# Nanobody design against a Marinomonas HPt domain

The target is a histidine-containing phosphotransfer (HPt) domain-containing protein from Marinomonas.

Target sequence: MQDFDIVDYGNRLGNNKMLMTLVAKEFLTEGAGLVEQIMAQAAADDWNAVARTAHRIKGASAEVSGLAMSATAQQLEVVLEKQDIDAAKQVLEQLQKDYVALASALSNSAF

Starting nanobody, numbered sequentially along the chain: QVQLAESGGGLVQAGGSLRLSCAASGRNFSTIFMGWFRQAPGKERDFVAGIFVRGGTTYYADSVKGRFTITRDNYKNTLYLQMDSLKPEDTAVYYCKGLVLDLSTGLYSFVWGQGTLVTVSS

All structures and binding outcomes described here come from computation, and none has been measured.

## CDR1 and CDR3 against the target's helices

In the binder's CDR1, Ile32 rests against target Glu36, and Phe33 covers target Ala43 and Ala44. What happens with the substitutions Ile32 to Met and Phe33 to Leu? Predicted binding is greatly reduced, and the mutant cannot be placed reliably on the target. Both side chains remain hydrophobic, which suggests that shape matters too.

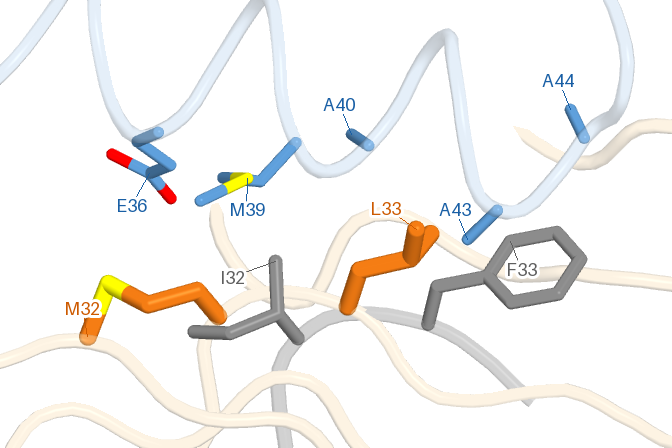
Binder Ile32 to Met and Phe33 to Leu near target Glu36, Ala43 and Ala44, with old side chains gray, new ones orange and target residues blue. Only one of the repeated predictions is pictured each time, with dashes for its possible hydrogen bonds; the text goes by what most predictions agree on, which may be fewer bonds.

Can binder Phe33 to Ile serve that same alanine pair, together with Thr105 to Leu at a CDR3 position with no lasting target contact? The predicted effect is strongly negative, and no dependable binding mode emerges. A branched side chain may cover the alanines less well than a flat ring, though Leu105 could also contribute.

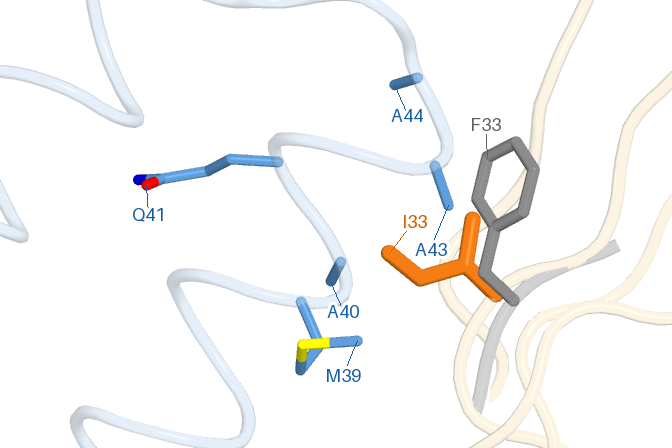
Binder Phe33 to Ile, overlaid on the parent's pose near target Ala40, Ala43 and Ala44.

Binder Leu99, in CDR3, lies against target Met39 and Ala40. How does Leu99 to Phe fare, combined with Ile32 to Tyr beside target Glu36? Predicted binding is sharply reduced, leaving the complex uncertain. Either new ring might crowd this stretch of helix.

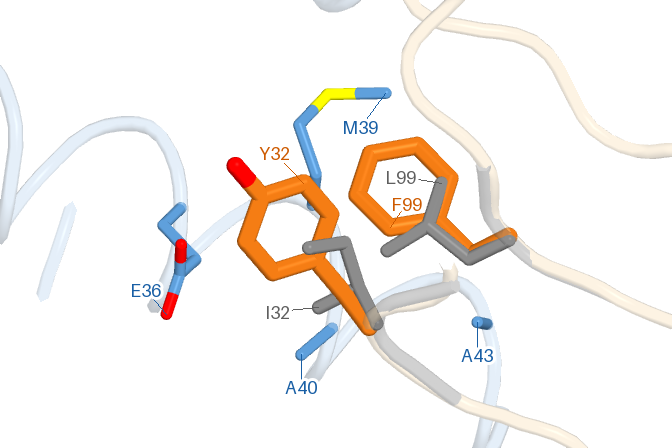
Binder Leu99 to Phe and Ile32 to Tyr, overlaid on the parent's pose near target Glu36, Met39 and Ala40.

Binder Tyr108 contacts target Val35, Glu36, Met39 and Gln96, and its backbone hydrogen-bonds to Gln96. Nearby, binder Phe110 meets target Met39, Ala42 and Ala43. What follows from Tyr108 to His with Phe110 to Tyr? The predicted effect is large and negative, with no trustworthy pose. Both substitutions bring more polar rings to a mostly nonpolar surface, a plausible mismatch.

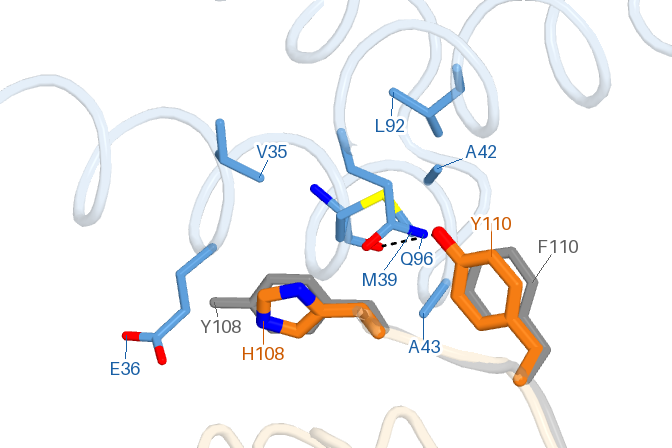
Binder Tyr108 to His and Phe110 to Tyr near target Val35, Met39, Ala43 and Gln96.

## CDR2 and CDR3 around target Glu36

In CDR2, binder Phe52 sits against target Ala40. What does Phe52 to Trp do? Predicted binding is improved, and this mutant becomes the parent sequence. Trp52 hydrogen-bonds to target Glu36 and leans on Gln37. Its larger ring carries an NH donor that phenylalanine lacks, which probably suits this polar part of the helix.

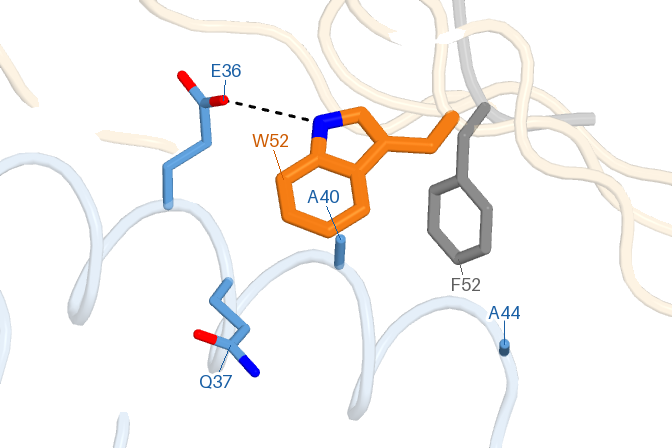
Binder Phe52 to Trp near target Glu36, Gln37 and Ala40.

Binder Arg54 forms a salt bridge with target Glu36. Suppose Arg54 to Phe is paired with Phe110 to His, at the ring that covers target Met39, Ala42 and Ala43: what then? Predicted binding is much reduced, and the binder's position becomes unclear. Phenylalanine cannot pair with a charge and histidine is less hydrophobic than the ring it replaces, so either could be responsible.

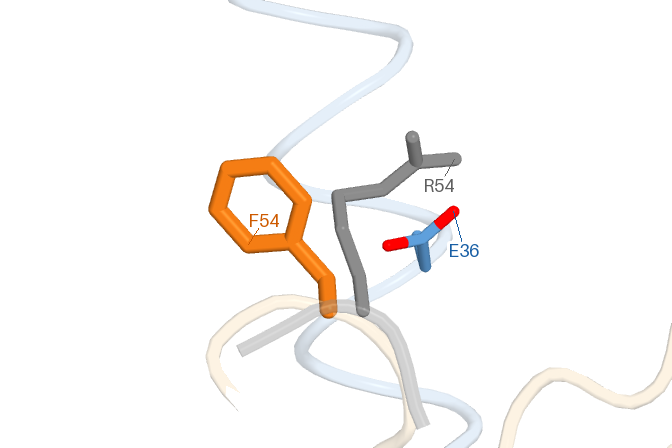
Binder Arg54 to Phe, overlaid on the parent's pose beside target Glu36.

What about binder Tyr108 to Asn alone, at the residue spanning target Val35, Glu36, Met39 and Gln96? The predicted effect is strongly negative, and no convincing complex forms. Asparagine has the same backbone groups available for hydrogen bonding, so the loss probably comes from giving up the broad ring.

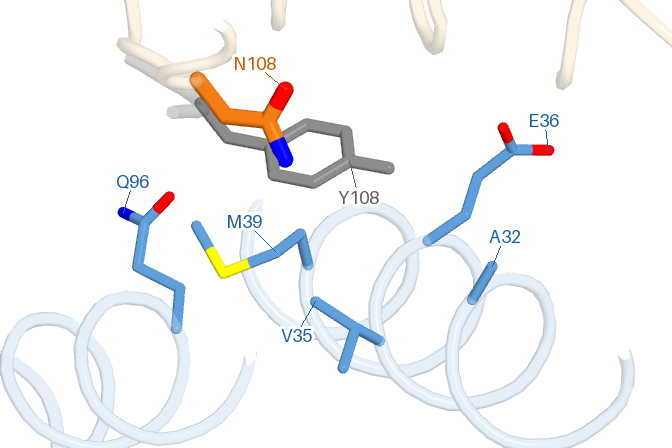
Binder Tyr108 to Asn, overlaid on the parent's pose near target Val35, Glu36, Met39 and Gln96.

## The alanine patch and the interface rim

Binder Thr105 now grazes target Val100. How does Thr105 to Met work alongside Phe33 to Ser, over target Ala43 and Ala44? Predicted binding is greatly reduced, with no reliable placement. Serine is probably too small and polar to cover the alanines, although Met105 is not tested separately.

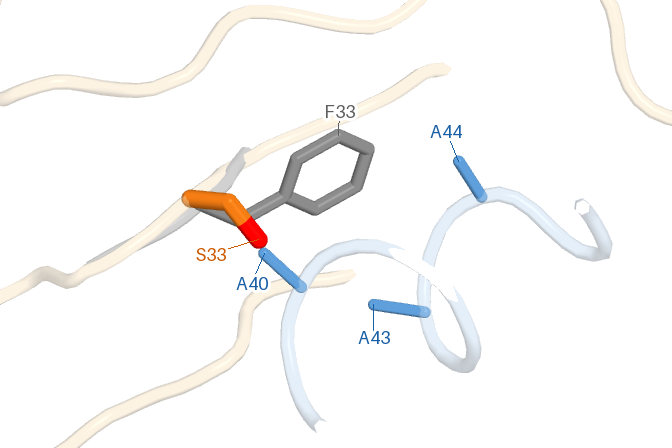
Binder Phe33 to Ser, overlaid on the parent's pose near target Ala40, Ala43 and Ala44.

And what of binder Ile32 to Asn beside target Glu36, with Phe33 to Met over the same alanines? The predicted effect is again large and negative. Asn32 hydrogen-bonds to Glu36, and Met33 touches target Ala40 and Ala44. Elsewhere, binder Phe47 loses target Ala44, Trp52 loses Gln37, and Tyr108 no longer presses against Gln96. The new hydrogen bond apparently cannot offset a looser fit across the interface.

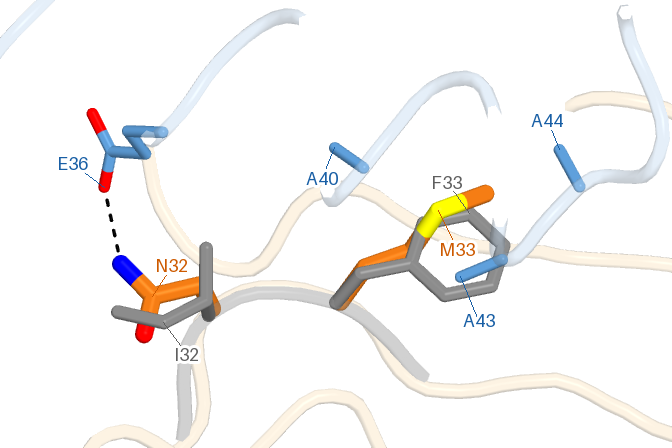
Binder Ile32 to Asn and Phe33 to Met near target Glu36, Ala40 and Ala44.

Binder Arg54 pairs with target Glu36, while Phe110 covers target Met39, Ala42 and Ala43. How do Arg54 to Tyr and Phe110 to Tyr compare? Predicted binding is reduced. Tyr110 stays against Met39 and Ala43 and hydrogen-bonds to the Met39 backbone, but Tyr54 makes no consistent target contact. The missing salt bridge is a likely cost, though the two effects cannot be separated.

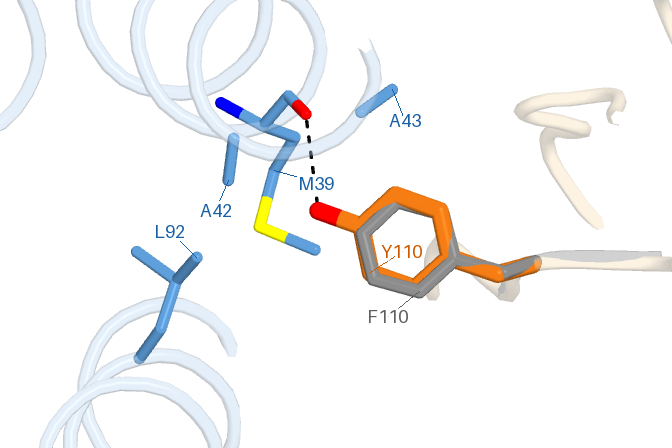
Binder Phe110 to Tyr near target Met39, Ala42 and Ala43.

Binder Gly106 only brushes target Gln96 and Val100. Does Gly106 to Ser make a difference? Predicted binding is essentially unchanged, and the parent sequence keeps glycine. Ser106 just skims Val100, so its small side chain seems to have little to gain or disturb.

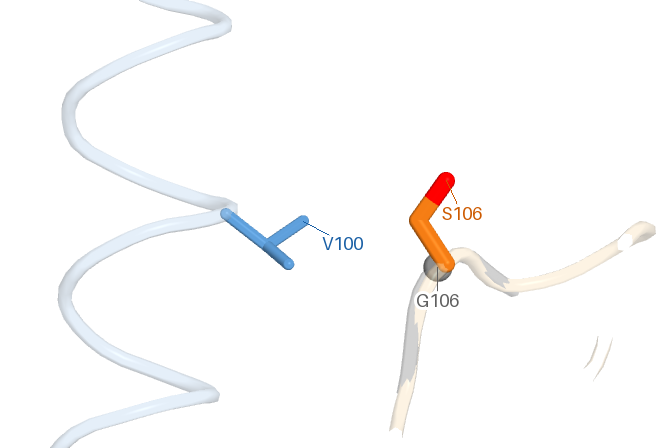
Binder Gly106 to Ser near target Val100.

## The surface around target Ala40 and Met39

Binder Trp52 hydrogen-bonds to target Glu36 and touches Gln37, while Leu99 rests on target Met39 and Ala40. What comes of Trp52 to Arg with Leu99 to Ala? The predicted effect is positive, and both substitutions enter the parent sequence. Arg52 lies along Gln37 and Ala40 without the hydrogen bond to Glu36, Ala99 only grazes target Ala43, and binder Ile32 gains contact with Ala40. The smaller residue at 99 may let its neighbors settle closer, but neither substitution can be credited alone.

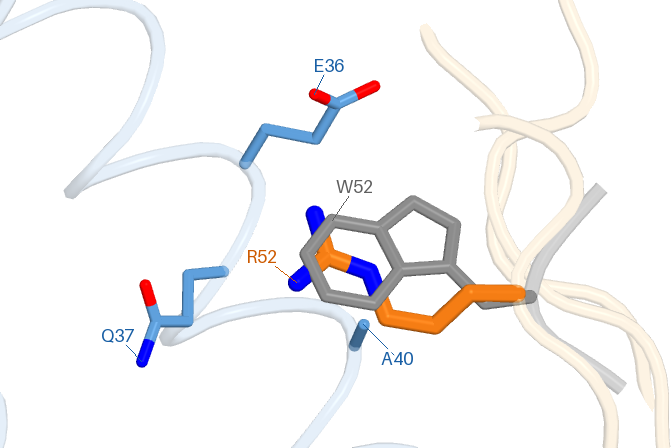
Binder Trp52 to Arg near target Glu36, Gln37 and Ala40.

Binder Thr105 still has only slight contact with target Val100. What does Thr105 to Val bring? Predicted binding is about the same, so the parent sequence retains threonine. Valine is similar in shape and touches Val100 just as lightly, suggesting that the hydroxyl matters little.

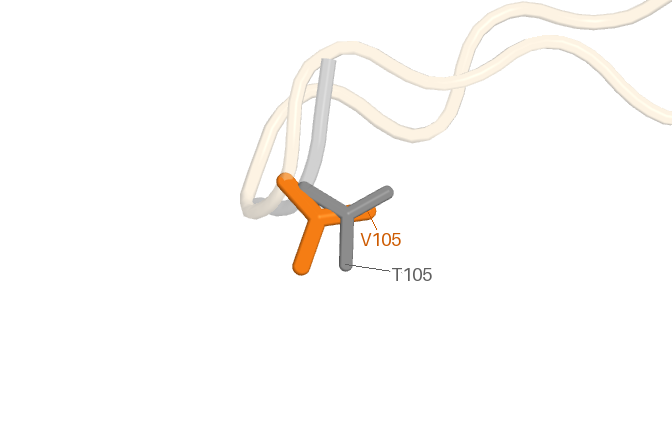
Binder Thr105 to Val, with no target residue close enough to be drawn.

Binder Phe33 now covers target Ala40, Ala43 and Ala44. How does the complex respond to Phe33 to Pro? Predicted binding is sharply reduced, and the pose becomes uncertain. Proline removes the aromatic face and restricts the backbone, either of which could spoil the fit of CDR1.

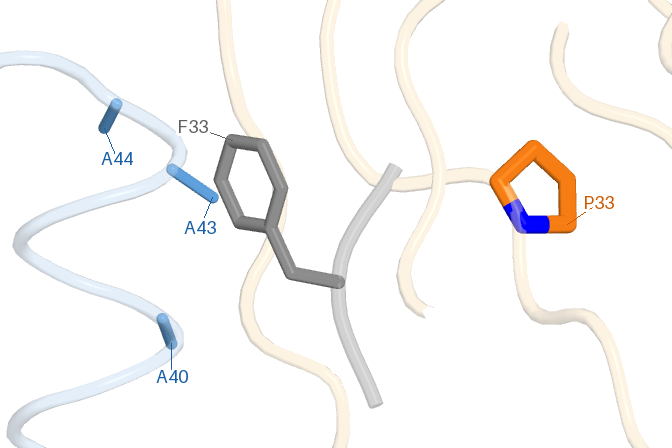
Binder Phe33 to Pro, overlaid on the parent's pose near target Ala40, Ala43 and Ala44.

Binder Tyr108 lies against target Val35, Glu36 and Met39, with its backbone bonded to Gln96. What is the effect of Tyr108 to Phe together with Thr105 to Arg, at the fringe near target Val100? It is predicted to be strongly negative. Phe108 keeps all of those interactions and also presses against Gln96, while Arg105 finds no stable partner. The contacts do not explain the loss, which could stem from either substitution.

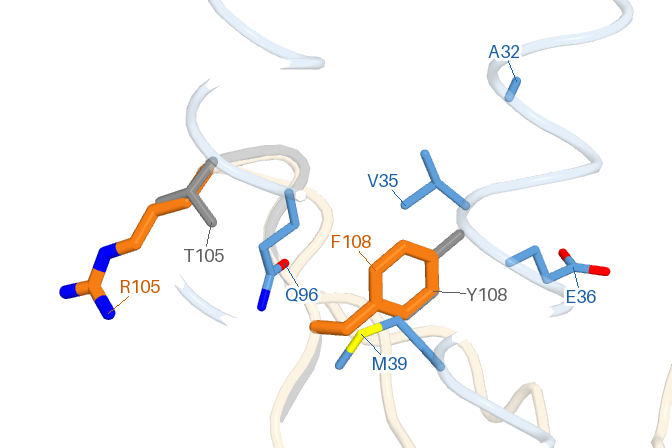
Binder Tyr108 to Phe and Thr105 to Arg, with target Val35, Glu36, Met39 and Gln96.

What if binder Phe33 to Tyr, over the three target alanines, accompanies Tyr108 to Pro, at the residue linking target Met39 and Gln96? Predicted binding is greatly reduced, and no credible pose is found. Proline lacks both the aromatic ring and a backbone NH, making it a plausible cause, but Tyr33 may share the cost.

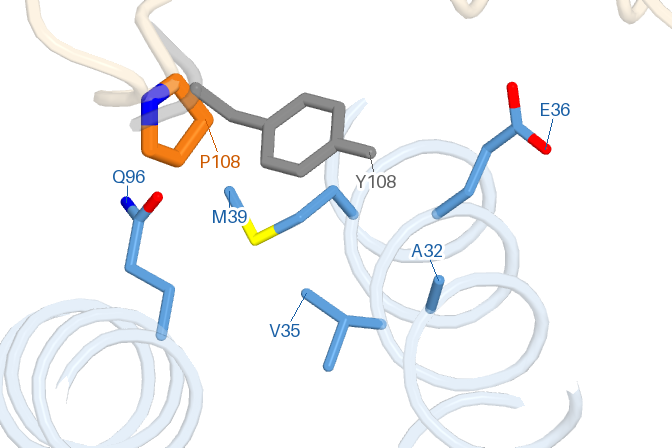
Binder Tyr108 to Pro, overlaid on the parent's pose near target Val35, Glu36, Met39 and Gln96.

How does binder Tyr108 to Trp fare on its own, in the space among target Val35, Glu36, Met39 and Gln96? The predicted effect is large and negative, and the binder has no well-defined position. Since asparagine also fares poorly here, the site seems to need a close match in size and shape.

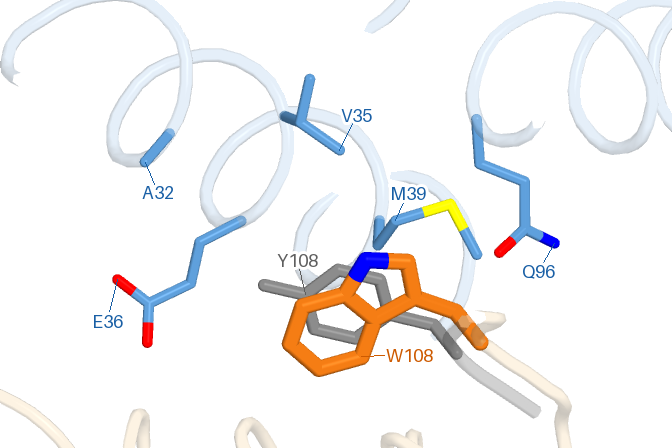
Binder Tyr108 to Trp, overlaid on the parent's pose near target Val35, Glu36, Met39 and Gln96.

## What the target wants from a binder

The best design differs from the start by Phe52 to Arg and Leu99 to Ala. Its predicted binding is greatly improved, and its interface is modelled with confidence.

Final nanobody: QVQLAESGGGLVQAGGSLRLSCAASGRNFSTIFMGWFRQAPGKERDFVAGIRVRGGTTYYADSVKGRFTITRDNYKNTLYLQMDSLKPEDTAVYYCKGAVLDLSTGLYSFVWGQGTLVTVSS

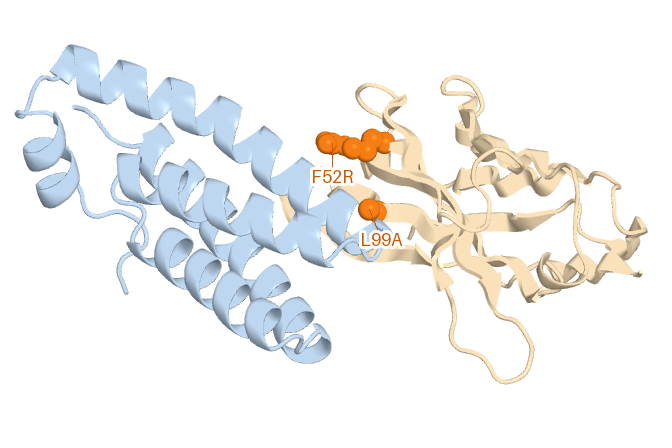
The whole final complex, with the target pale blue, the binder pale orange and the side chains that differ from the start as orange spheres.

The predictions favor hydrophobic cover for the target helix from Val35 to Ala44. Binder Phe33 lies over Ala40, Ala43 and Ala44, Phe110 over Met39, Ala42 and Ala43, and Ile32 against Glu36, Met39 and Ala40. Tyr108 links this helix to target Gln96, and no replacement tried matches it. Supporting contacts, not tested by substitution, join binder Phe37 to target Asp45, Phe47 to Ala44, Lys97 to the Ala43 backbone, and Leu107 to Gln96 and Lys97.

Near target Glu36 and Gln37, the predictions favor binder Arg54 for its salt bridge and a long side chain with polar groups at position 52: tryptophan over phenylalanine, or better still arginine combined with a small alanine at 99. Binder positions 105 and 106 accept the modest changes to valine and serine without predicted gain.

The predictions argue against replacing binder Phe33, making Tyr108 smaller or larger, and giving up the charge at 54. Bulky residues at 99 or 105, and replacements of Ile32 or Phe110, also call for caution, although these appear only in combination with other substitutions.